Interviewer: What is the target, and where does the binder sit?

Designer: It is a DUF4985 domain-containing protein from a Bacteroidales bacterium, possibly just one domain of it. The site is a strand and its neighbouring helices. A 67-residue minibinder pairs its third strand with that strand and rests its first helix alongside. All structures and binding outcomes here are computer predictions, not measurements.

Interviewer: The target sequence is: MHKPAVQLEYWAASWYGALYAQGQNWASKRYDPSVEYPEWASSDYKKTGFAEHLDAFIIGTYLEKVYGMNDAESIEYGLARGKRLLQGDCKMYGSIYALNYKDIEDAAYVCLMQSDGLMVFDIVQVIQFDLWDELKRAIDKSGY

The starting binder is: SDDSDDELIELFKELFERLMKLLEDSDDDDDEDVEVRMPFNDNYELVLRPDPDDGDTFILLIKKKNK

This is the structural model for those sequences.
């Protein structure tokens, strides 16, 4: 039944607090949503968290604002929230929608600096709009 | 200079060609995890794969390597 998979990576378009869309509690069992959302989460809901079974979670942070730790519409805020909900149970990759930006460098950079990697949606847009320089600059700034 | 631009583009083109060949060959019945990987530098790996929700789109992952 359970095969020894090399990597189990889960991707969900999970917009802020959308832990529960389609029954997908991707958070850690150590995060208790009943504290923040008592109107729909019982104290037992945390038992459905499945982050510990993932090698990585790709968090949907398709947002036009990049910075703003107190701004729920920013990538930085979304990444910080994702880390808190995952509790280190798996890797987390930030993500960007390539057409949200005139220059995707800052959005890519924040994901690379504040998570375990970056997912770019989608590659057709990177090709069509020739966004390779922006991605390379973000990688170079965030790297070694 | 255009050196850095050319390098990433060339790696991507190679990844994309490999992925397209794997997708053409994926008519066998294996439940394949269709993706292609290439190191970019000492710190990052590039991965290209289909969108799991829409097989007509593709995503690019830039993963930090474990040290």
């Amino acid at each position: 039944m359970h095969k020894p998979a090399v990597q189990l990576e889960y991707w969900a378009a999970s917009w802020y607090g959308a832990l529960y869309a389609q029954g997908q509690n991707w958070a850690s069992k150590r995060y208790d949503p009943s504290v923040e959302y008592p109107e729909w989460a019982s104290s037992d809901y945390k038992k459905t968290g499945f982050a510990e079974h993932l090698d990585a979670f790709i968090i949907g942070t398709y947002l036009e604002k990049v910075y703003g730790m107190n701004d729920a519409e920013s990538i930085e805020y979304g990444l910080a929230r994702g880390k808190r909900l995952l509790q280190g149970d798996c890797k987390m990759y930030g993500s960007i929608y390539a057409l949200n930006y005139k220059d995707i460098e800052d959005a890519a950079y924040v994901c690379l600096m504040q998570s375990d990697g970056l997912m770019v949606f989608d590659i057709v847009q990177v090709i069509q709009f020739d966004l390779w320089d922006e991605l390379k600059r973000a990688i170079d700034k965030s790297g070694y | 200079s255009d050196d850095s631009d050319d390098e990433l583009i060339e790696l991507f083109k190679e990844l994309f060609e490999r992925l397209m060949k794997l997708l053409e060959d994926s008519d066998d019945d294996d439940d394949e995890d269709v993706e292609v990987r290439m190191p970019f530098n000492d710190n990052y790996e590039l991965v290209l794969r289909p969108d799991p929700d829409d097989g007509d789109t593709f995503i690019l992952l830039i993963k930090k390597k474990n040290k």

Each round changes the parent, the best design so far. What does the binder mutation N41D do?

Designer: Asn41, in the first strand, only grazes the target's Ile139. The mutation is predicted to be tolerated, and the parent stays. Asp41 holds no lasting contact, which suggests a peripheral position.

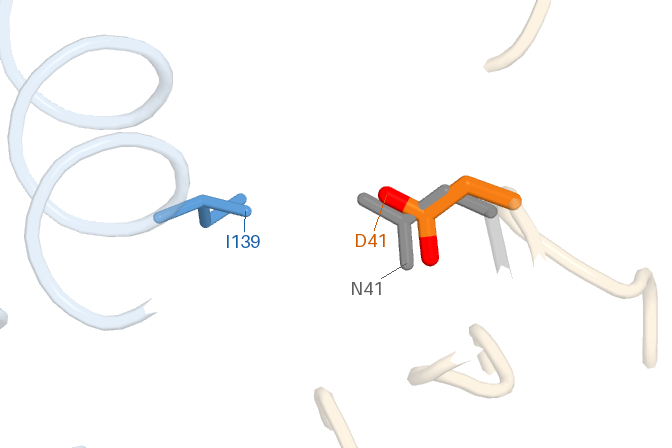
N41D near target Ile139, with the old side chain gray, the new one orange and target residues blue. These views use one predicted model apiece and draw its polar contacts as dashes; only those that persist from model to model count as bonds in the text.

Interviewer: And R37M+P52R+F58H?

Designer: Arg37 brushes target Gln7, and Pro52 has no regular partner. Phe58, in the third strand, lies against target Ile123 and shares a backbone hydrogen bond with it. This variant ranks far lower, with no reliable docking. Polar histidine may suit Ile123 poorly, but any of the three could be responsible.

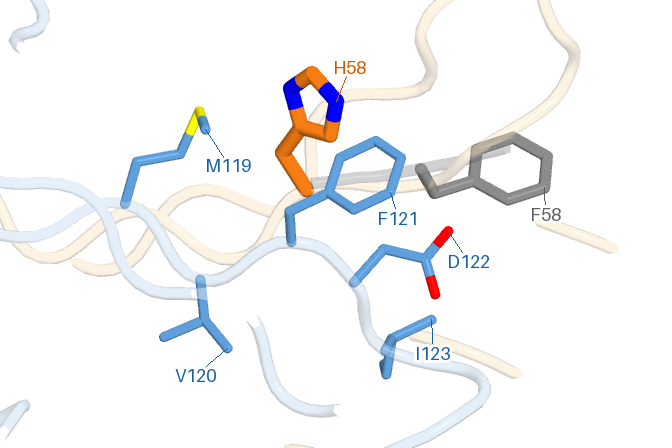
F58H beside target Met119 through Ile123.

Interviewer: What about D53W+I62Y?

Designer: Asp53 is in a loop without a stable contact. Ile62 nestles among target Leu112, Leu118 and Ile139, pairing its backbone with Leu118. The combination is predicted to be severely damaging, and its placement is uncertain. Tyrosine may overfill that hydrophobic pocket, though the tryptophan could also contribute.

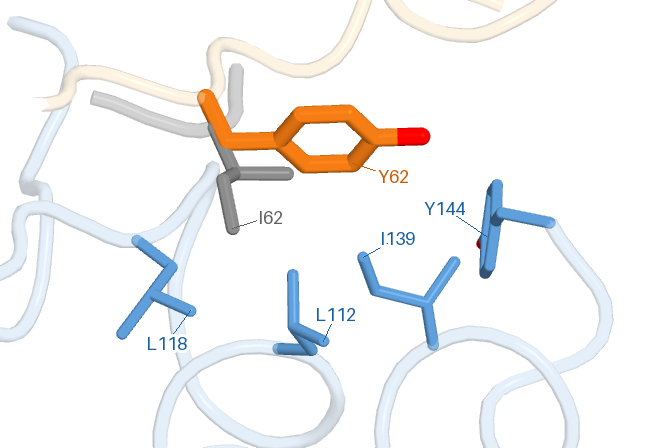
I62Y with target Leu112, Leu118, Ile139 and Tyr144.

Interviewer: How does L8F fare?

Designer: Leu8, in the first helix, leans on target Trp132 and Lys136. Phenylalanine ranks about level and is not kept. Its ring also reaches Ile139, so there seems to be room, but no clear reward.

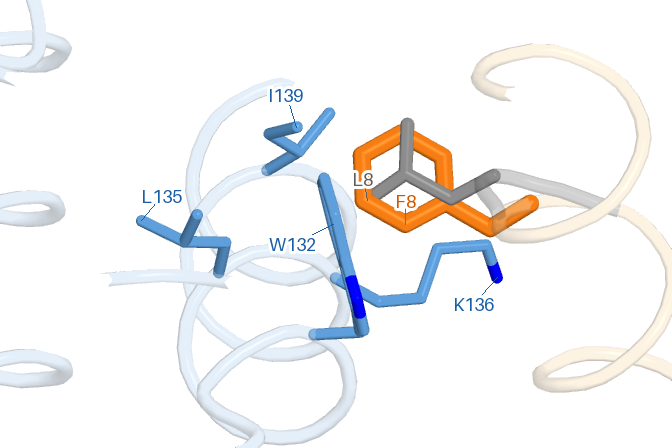
L8F with target Trp132, Leu135, Lys136 and Ile139.

Interviewer: Take R49N+I59Y+L60Y.

Designer: Arg49 forms a salt bridge with target Glu9, and Ile59 touches Met119. Leu60 meets Ile123 and bonds to Val120 through the backbone. The trio ranks much lower and yields no dependable complex. Adjacent tyrosines might crowd the strand pairing, and asparagine cannot supply the salt bridge, but these effects aren't separated.

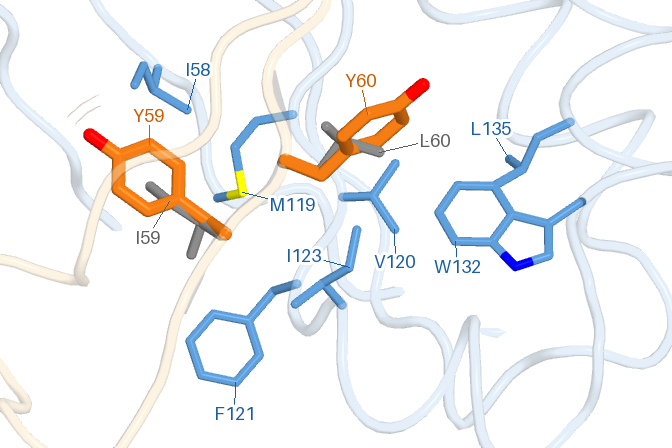
L60Y and I59Y near target Met119, Val120, Phe121 and Ile123.

Interviewer: And F58Y by itself?

Designer: Phe58 has its side-chain and backbone contacts with target Ile123. Tyrosine is predicted to be tolerated, leaving the parent unchanged. It touches Ile123 and Val124 but drops the hydrogen bond, perhaps an even trade.

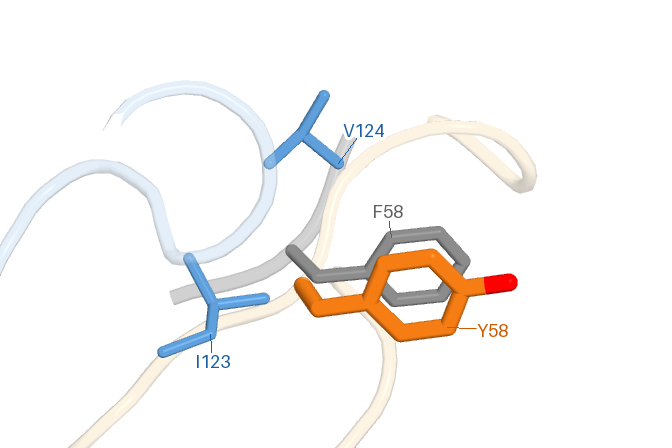
F58Y with target Ile123 and Val124.

Interviewer: What happens with F12M+D53S?

Designer: Phe12, on the helix, spans target Ile123, Ile127 and Trp132, while Asp53 has no fixed partner. The ranking hardly moves, so neither mutation is kept. Met12 retains only Trp132, and Ser53 stays free. The binder's Phe16 now meets Ile123, possibly compensating.

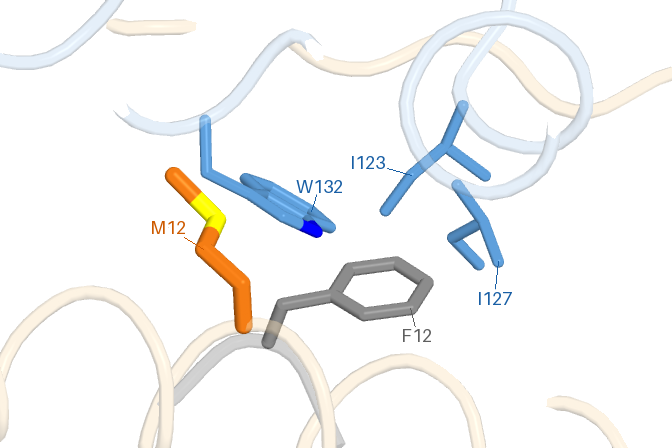
F12M with target Ile123, Ile127 and Trp132.

Interviewer: How about I9A+F58V?

Designer: Ile9 rests on target Trp132, and Phe58 on Ile123. The pair ranks higher and becomes the parent. Both smaller residues keep those partners, although Val58 lacks the backbone bond here, and the binder's Leu8 gains Leu135. Less bulk may let the binder settle closer, but neither mutation can be credited alone.

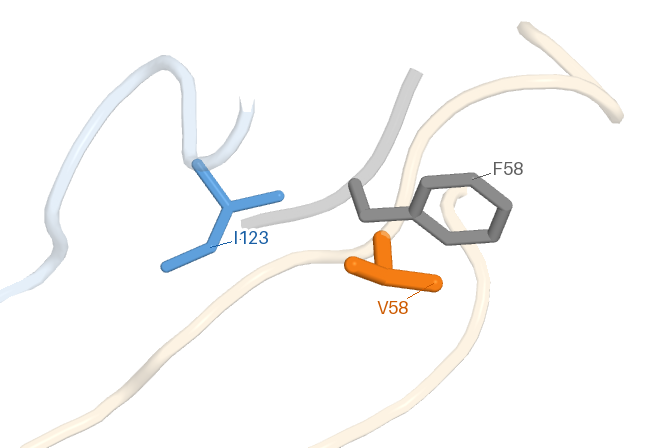
F58V against target Ile123.

Interviewer: What comes of Y44W+R49N+K63L?

Designer: Tyr44, in the second strand, touches target Ile139 and hydrogen-bonds to Ser142. Arg49 and Lys63 both form salt bridges with Glu9, and Lys63 also contacts Tyr93. The predicted damage is large, and the binder shifts. Trp44 moves to Leu112 and Gly117, and Asn49 loses contact. Leu63 now pairs with Leu118, and Ile59 with Ile123, so the strand appears to slip out of register. Losing the charges opposite Glu9 may contribute.

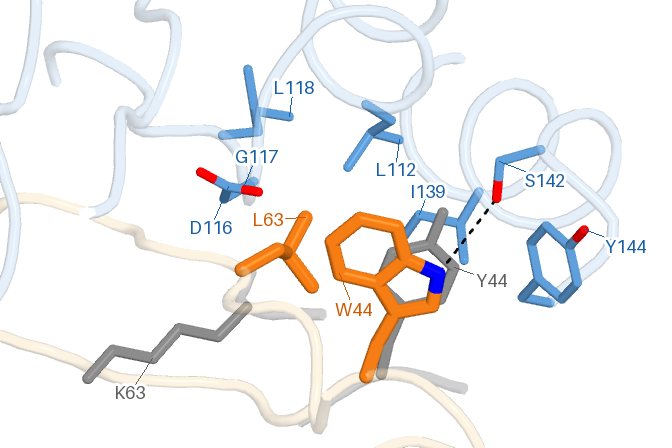
Y44W and K63L near target Leu112, Gly117, Leu118, Ile139 and Ser142.

Interviewer: And F12A+N41T+K64R?

Designer: Phe12 covers target Ile123, Ile127 and Trp132, and Asn41 skims Ile139. Lys64, on the third strand, hydrogen-bonds to the backbones of Leu112, Ser115 and Asp116, and touches Tyr144. This set is predicted to be advantageous, and all three carry forward. Ala12 keeps Trp132, Thr41 has no persistent contact, and Arg64 bonds to Ser142 in place of Ser115. The binder's Lys13 and Phe16 reach Ile127. A snugger helix or arginine's wider hydrogen-bonding reach could explain the gain.

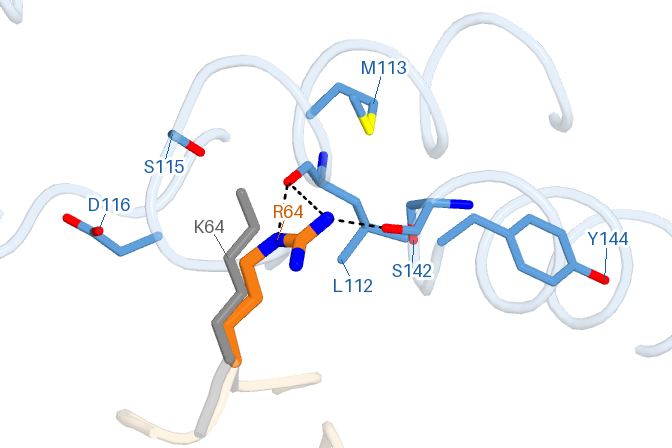
K64R with target Leu112, Ser115, Asp116, Ser142 and Tyr144.

Interviewer: What does D5T do?

Designer: Asp5, early in the helix, makes only glancing contact with target Asp133 and Lys136. Threonine ranks higher and joins the parent. It fits against both of those and Trp132. It probably relieves repulsion from Asp133 while offering the tryptophan a methyl group.

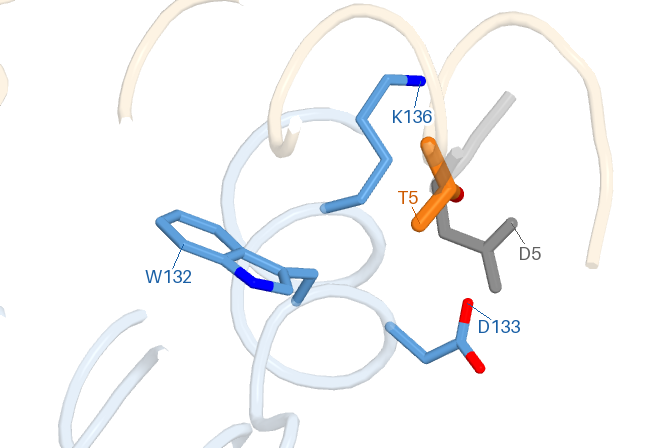
D5T with target Trp132, Asp133 and Lys136.

Interviewer: And K13I?

Designer: Lys13 lies along target Ile127. The swap is predicted to be neutral and is not retained. Isoleucine adds Trp132, but the lysine's hydrocarbon stem may already provide enough nonpolar surface.

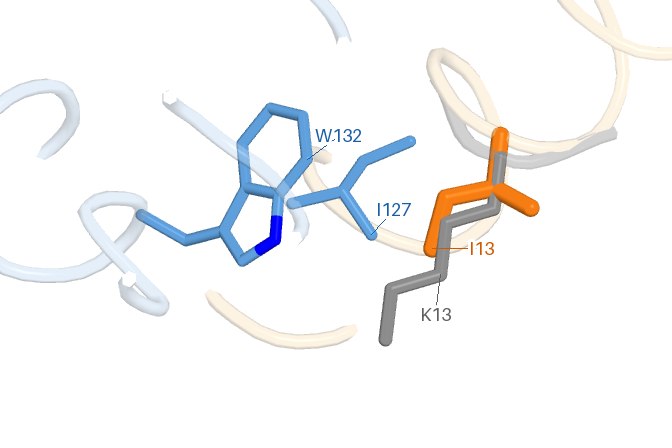
K13I with target Ile127 and Trp132.

Interviewer: How does L8F+Y44F+T57I compare?

Designer: Leu8 touches target Trp132 and Lys136. Tyr44 hydrogen-bonds to Ser142 and the backbones of Ile139 and Gly143, and loop residue Thr57 meets Phe121 and Asp122. The variant ranks higher, giving a new parent. Phe8 adds Leu135 and Ile139, Phe44 sits against its predecessor's partners without the hydrogen bonds, and Ile57 keeps the same neighbours. Greater hydrophobic coverage is a plausible reason. L8F alone was neutral in an earlier parent, so the gain may depend on the other mutations or the changed surroundings.

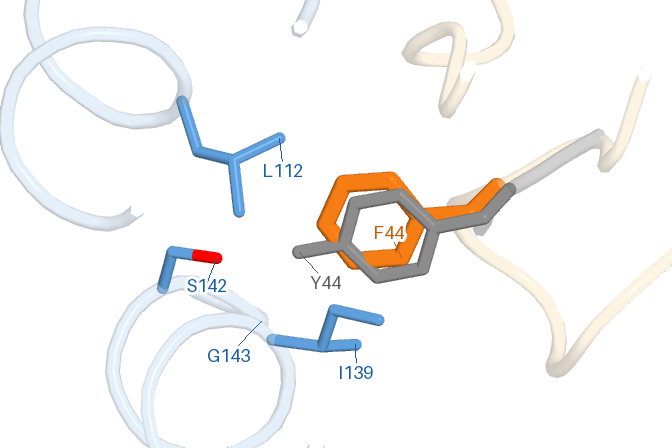
Y44F with target Leu112, Ile139, Ser142 and Gly143.

Interviewer: What about F16D+R64F?

Designer: Phe16 covers target Ile123 and Ile127, while Arg64 bonds to the backbones of Leu112, Asp116 and Ser142. Together the mutations are predicted to be highly damaging, and the binder is displaced. Asp16 keeps only Ile127, and Phe64 touches Asp116 and Tyr144 without those bonds. A charge on a hydrophobic patch and the lost hydrogen-bond donors are both plausible causes.

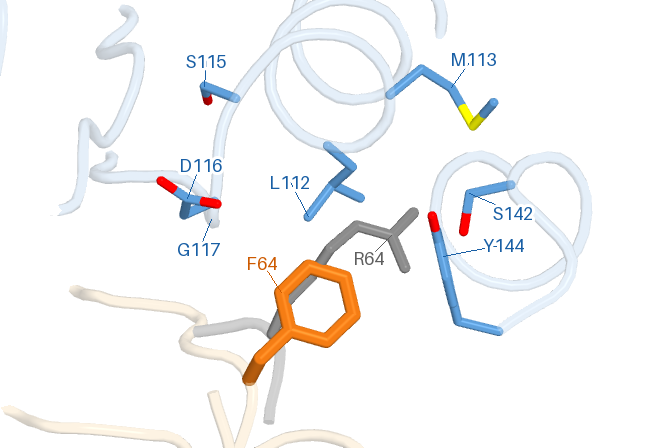
R64F with target Leu112, Asp116, Ser142 and Tyr144.

Interviewer: And I59N+R64K?

Designer: Ile59 contacts target Met119, and Arg64 has those same backbone bonds. This ranks alongside the parent, which stays. Asn59 touches Met119 and Phe121, and Lys64 bonds to Leu112, Ser115 and Asp116. Either basic residue seems able to serve at 64, and 59 apparently needn't be hydrophobic.

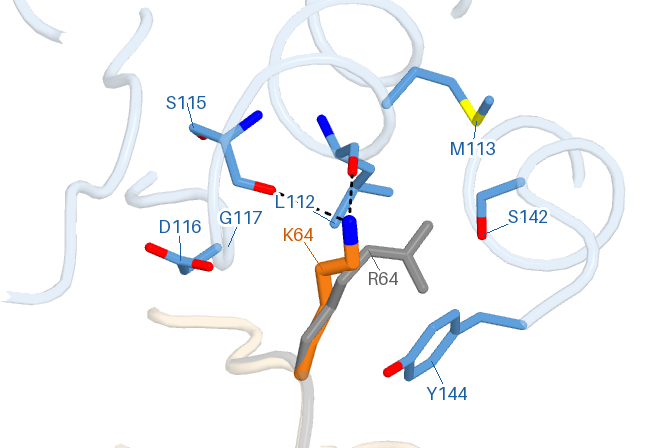
R64K with target Leu112, Ser115, Asp116, Ser142 and Tyr144.

Interviewer: What does F8W+K13E+L61T give?

Designer: Phe8 sits among target Trp132, Leu135, Lys136 and Ile139. Lys13 touches Ile127 and Trp132, and Leu61 rests on Met119. The result ranks far lower. Trp8 loses Leu135, Glu13 keeps its neighbours and hydrogen-bonds to Trp132, and Thr61 trades Met119 for Tyr93. An oversized ring or poorer cover of Met119 might matter, but the contacts don't fully explain so large a drop.

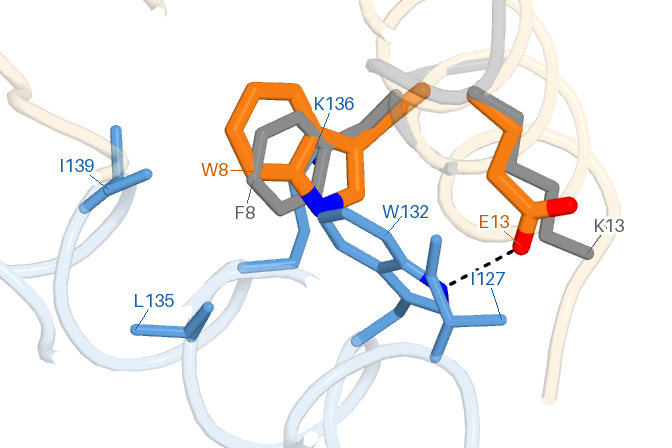
F8W and K13E with target Ile127, Trp132, Leu135, Lys136 and Ile139.

Interviewer: Which design is best overall?

Designer: The one carrying D5T+L8F+I9A+F12A+N41T+Y44F+T57I+F58V+K64R. It ranks far higher than the start, with a confidently predicted interface. Its sequence is: SDDSTDEFAELAKELFERLMKLLEDSDDDDDEDVEVRMPFTDNFELVLRPDPDDGDIVILLIKRKNK

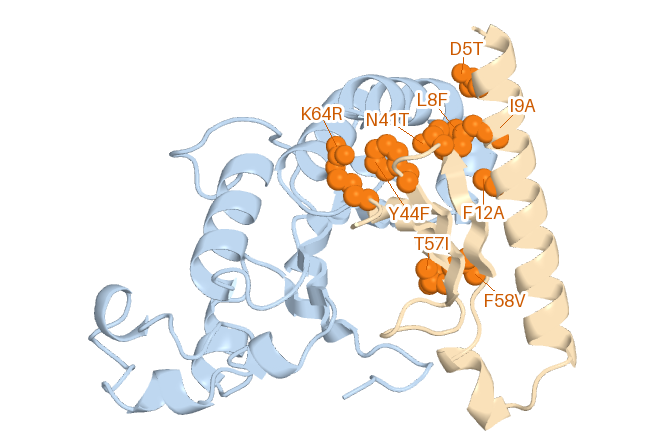
The final complex, with the target pale blue, the binder pale orange and side chains that differ from the start as orange spheres.

Interviewer: So what does this target want from a binder?

Designer: The predictions favor a strand held in register, with the backbones of binder Val58, Leu60, Ile62 and Arg64 bonded to target Ile123, Val120, Leu118 and Asp116. Aliphatic side chains suit 60 and 62, as does Leu61 over Met119. Position 58 accepts valine or an aromatic ring, and arginine or lysine at 64 can reach nearby backbone oxygens.

On the helix, they favor uncharged Thr5 beside target Asp133, leucine or phenylalanine at 8, and small residues at 9 and 12 against Trp132. Phe16 covers Ile123 and Ile127, while Phe44 in the second strand meets Ile139.

Avoid an acid at 5. Be wary too of tyrosine at 60 or 62, histidine at 58, tryptophan at 8 or 44, aspartate at 16, phenylalanine at 64, and removing both positive charges facing Glu9. Those warnings come from combined mutations, so the individual blame remains uncertain.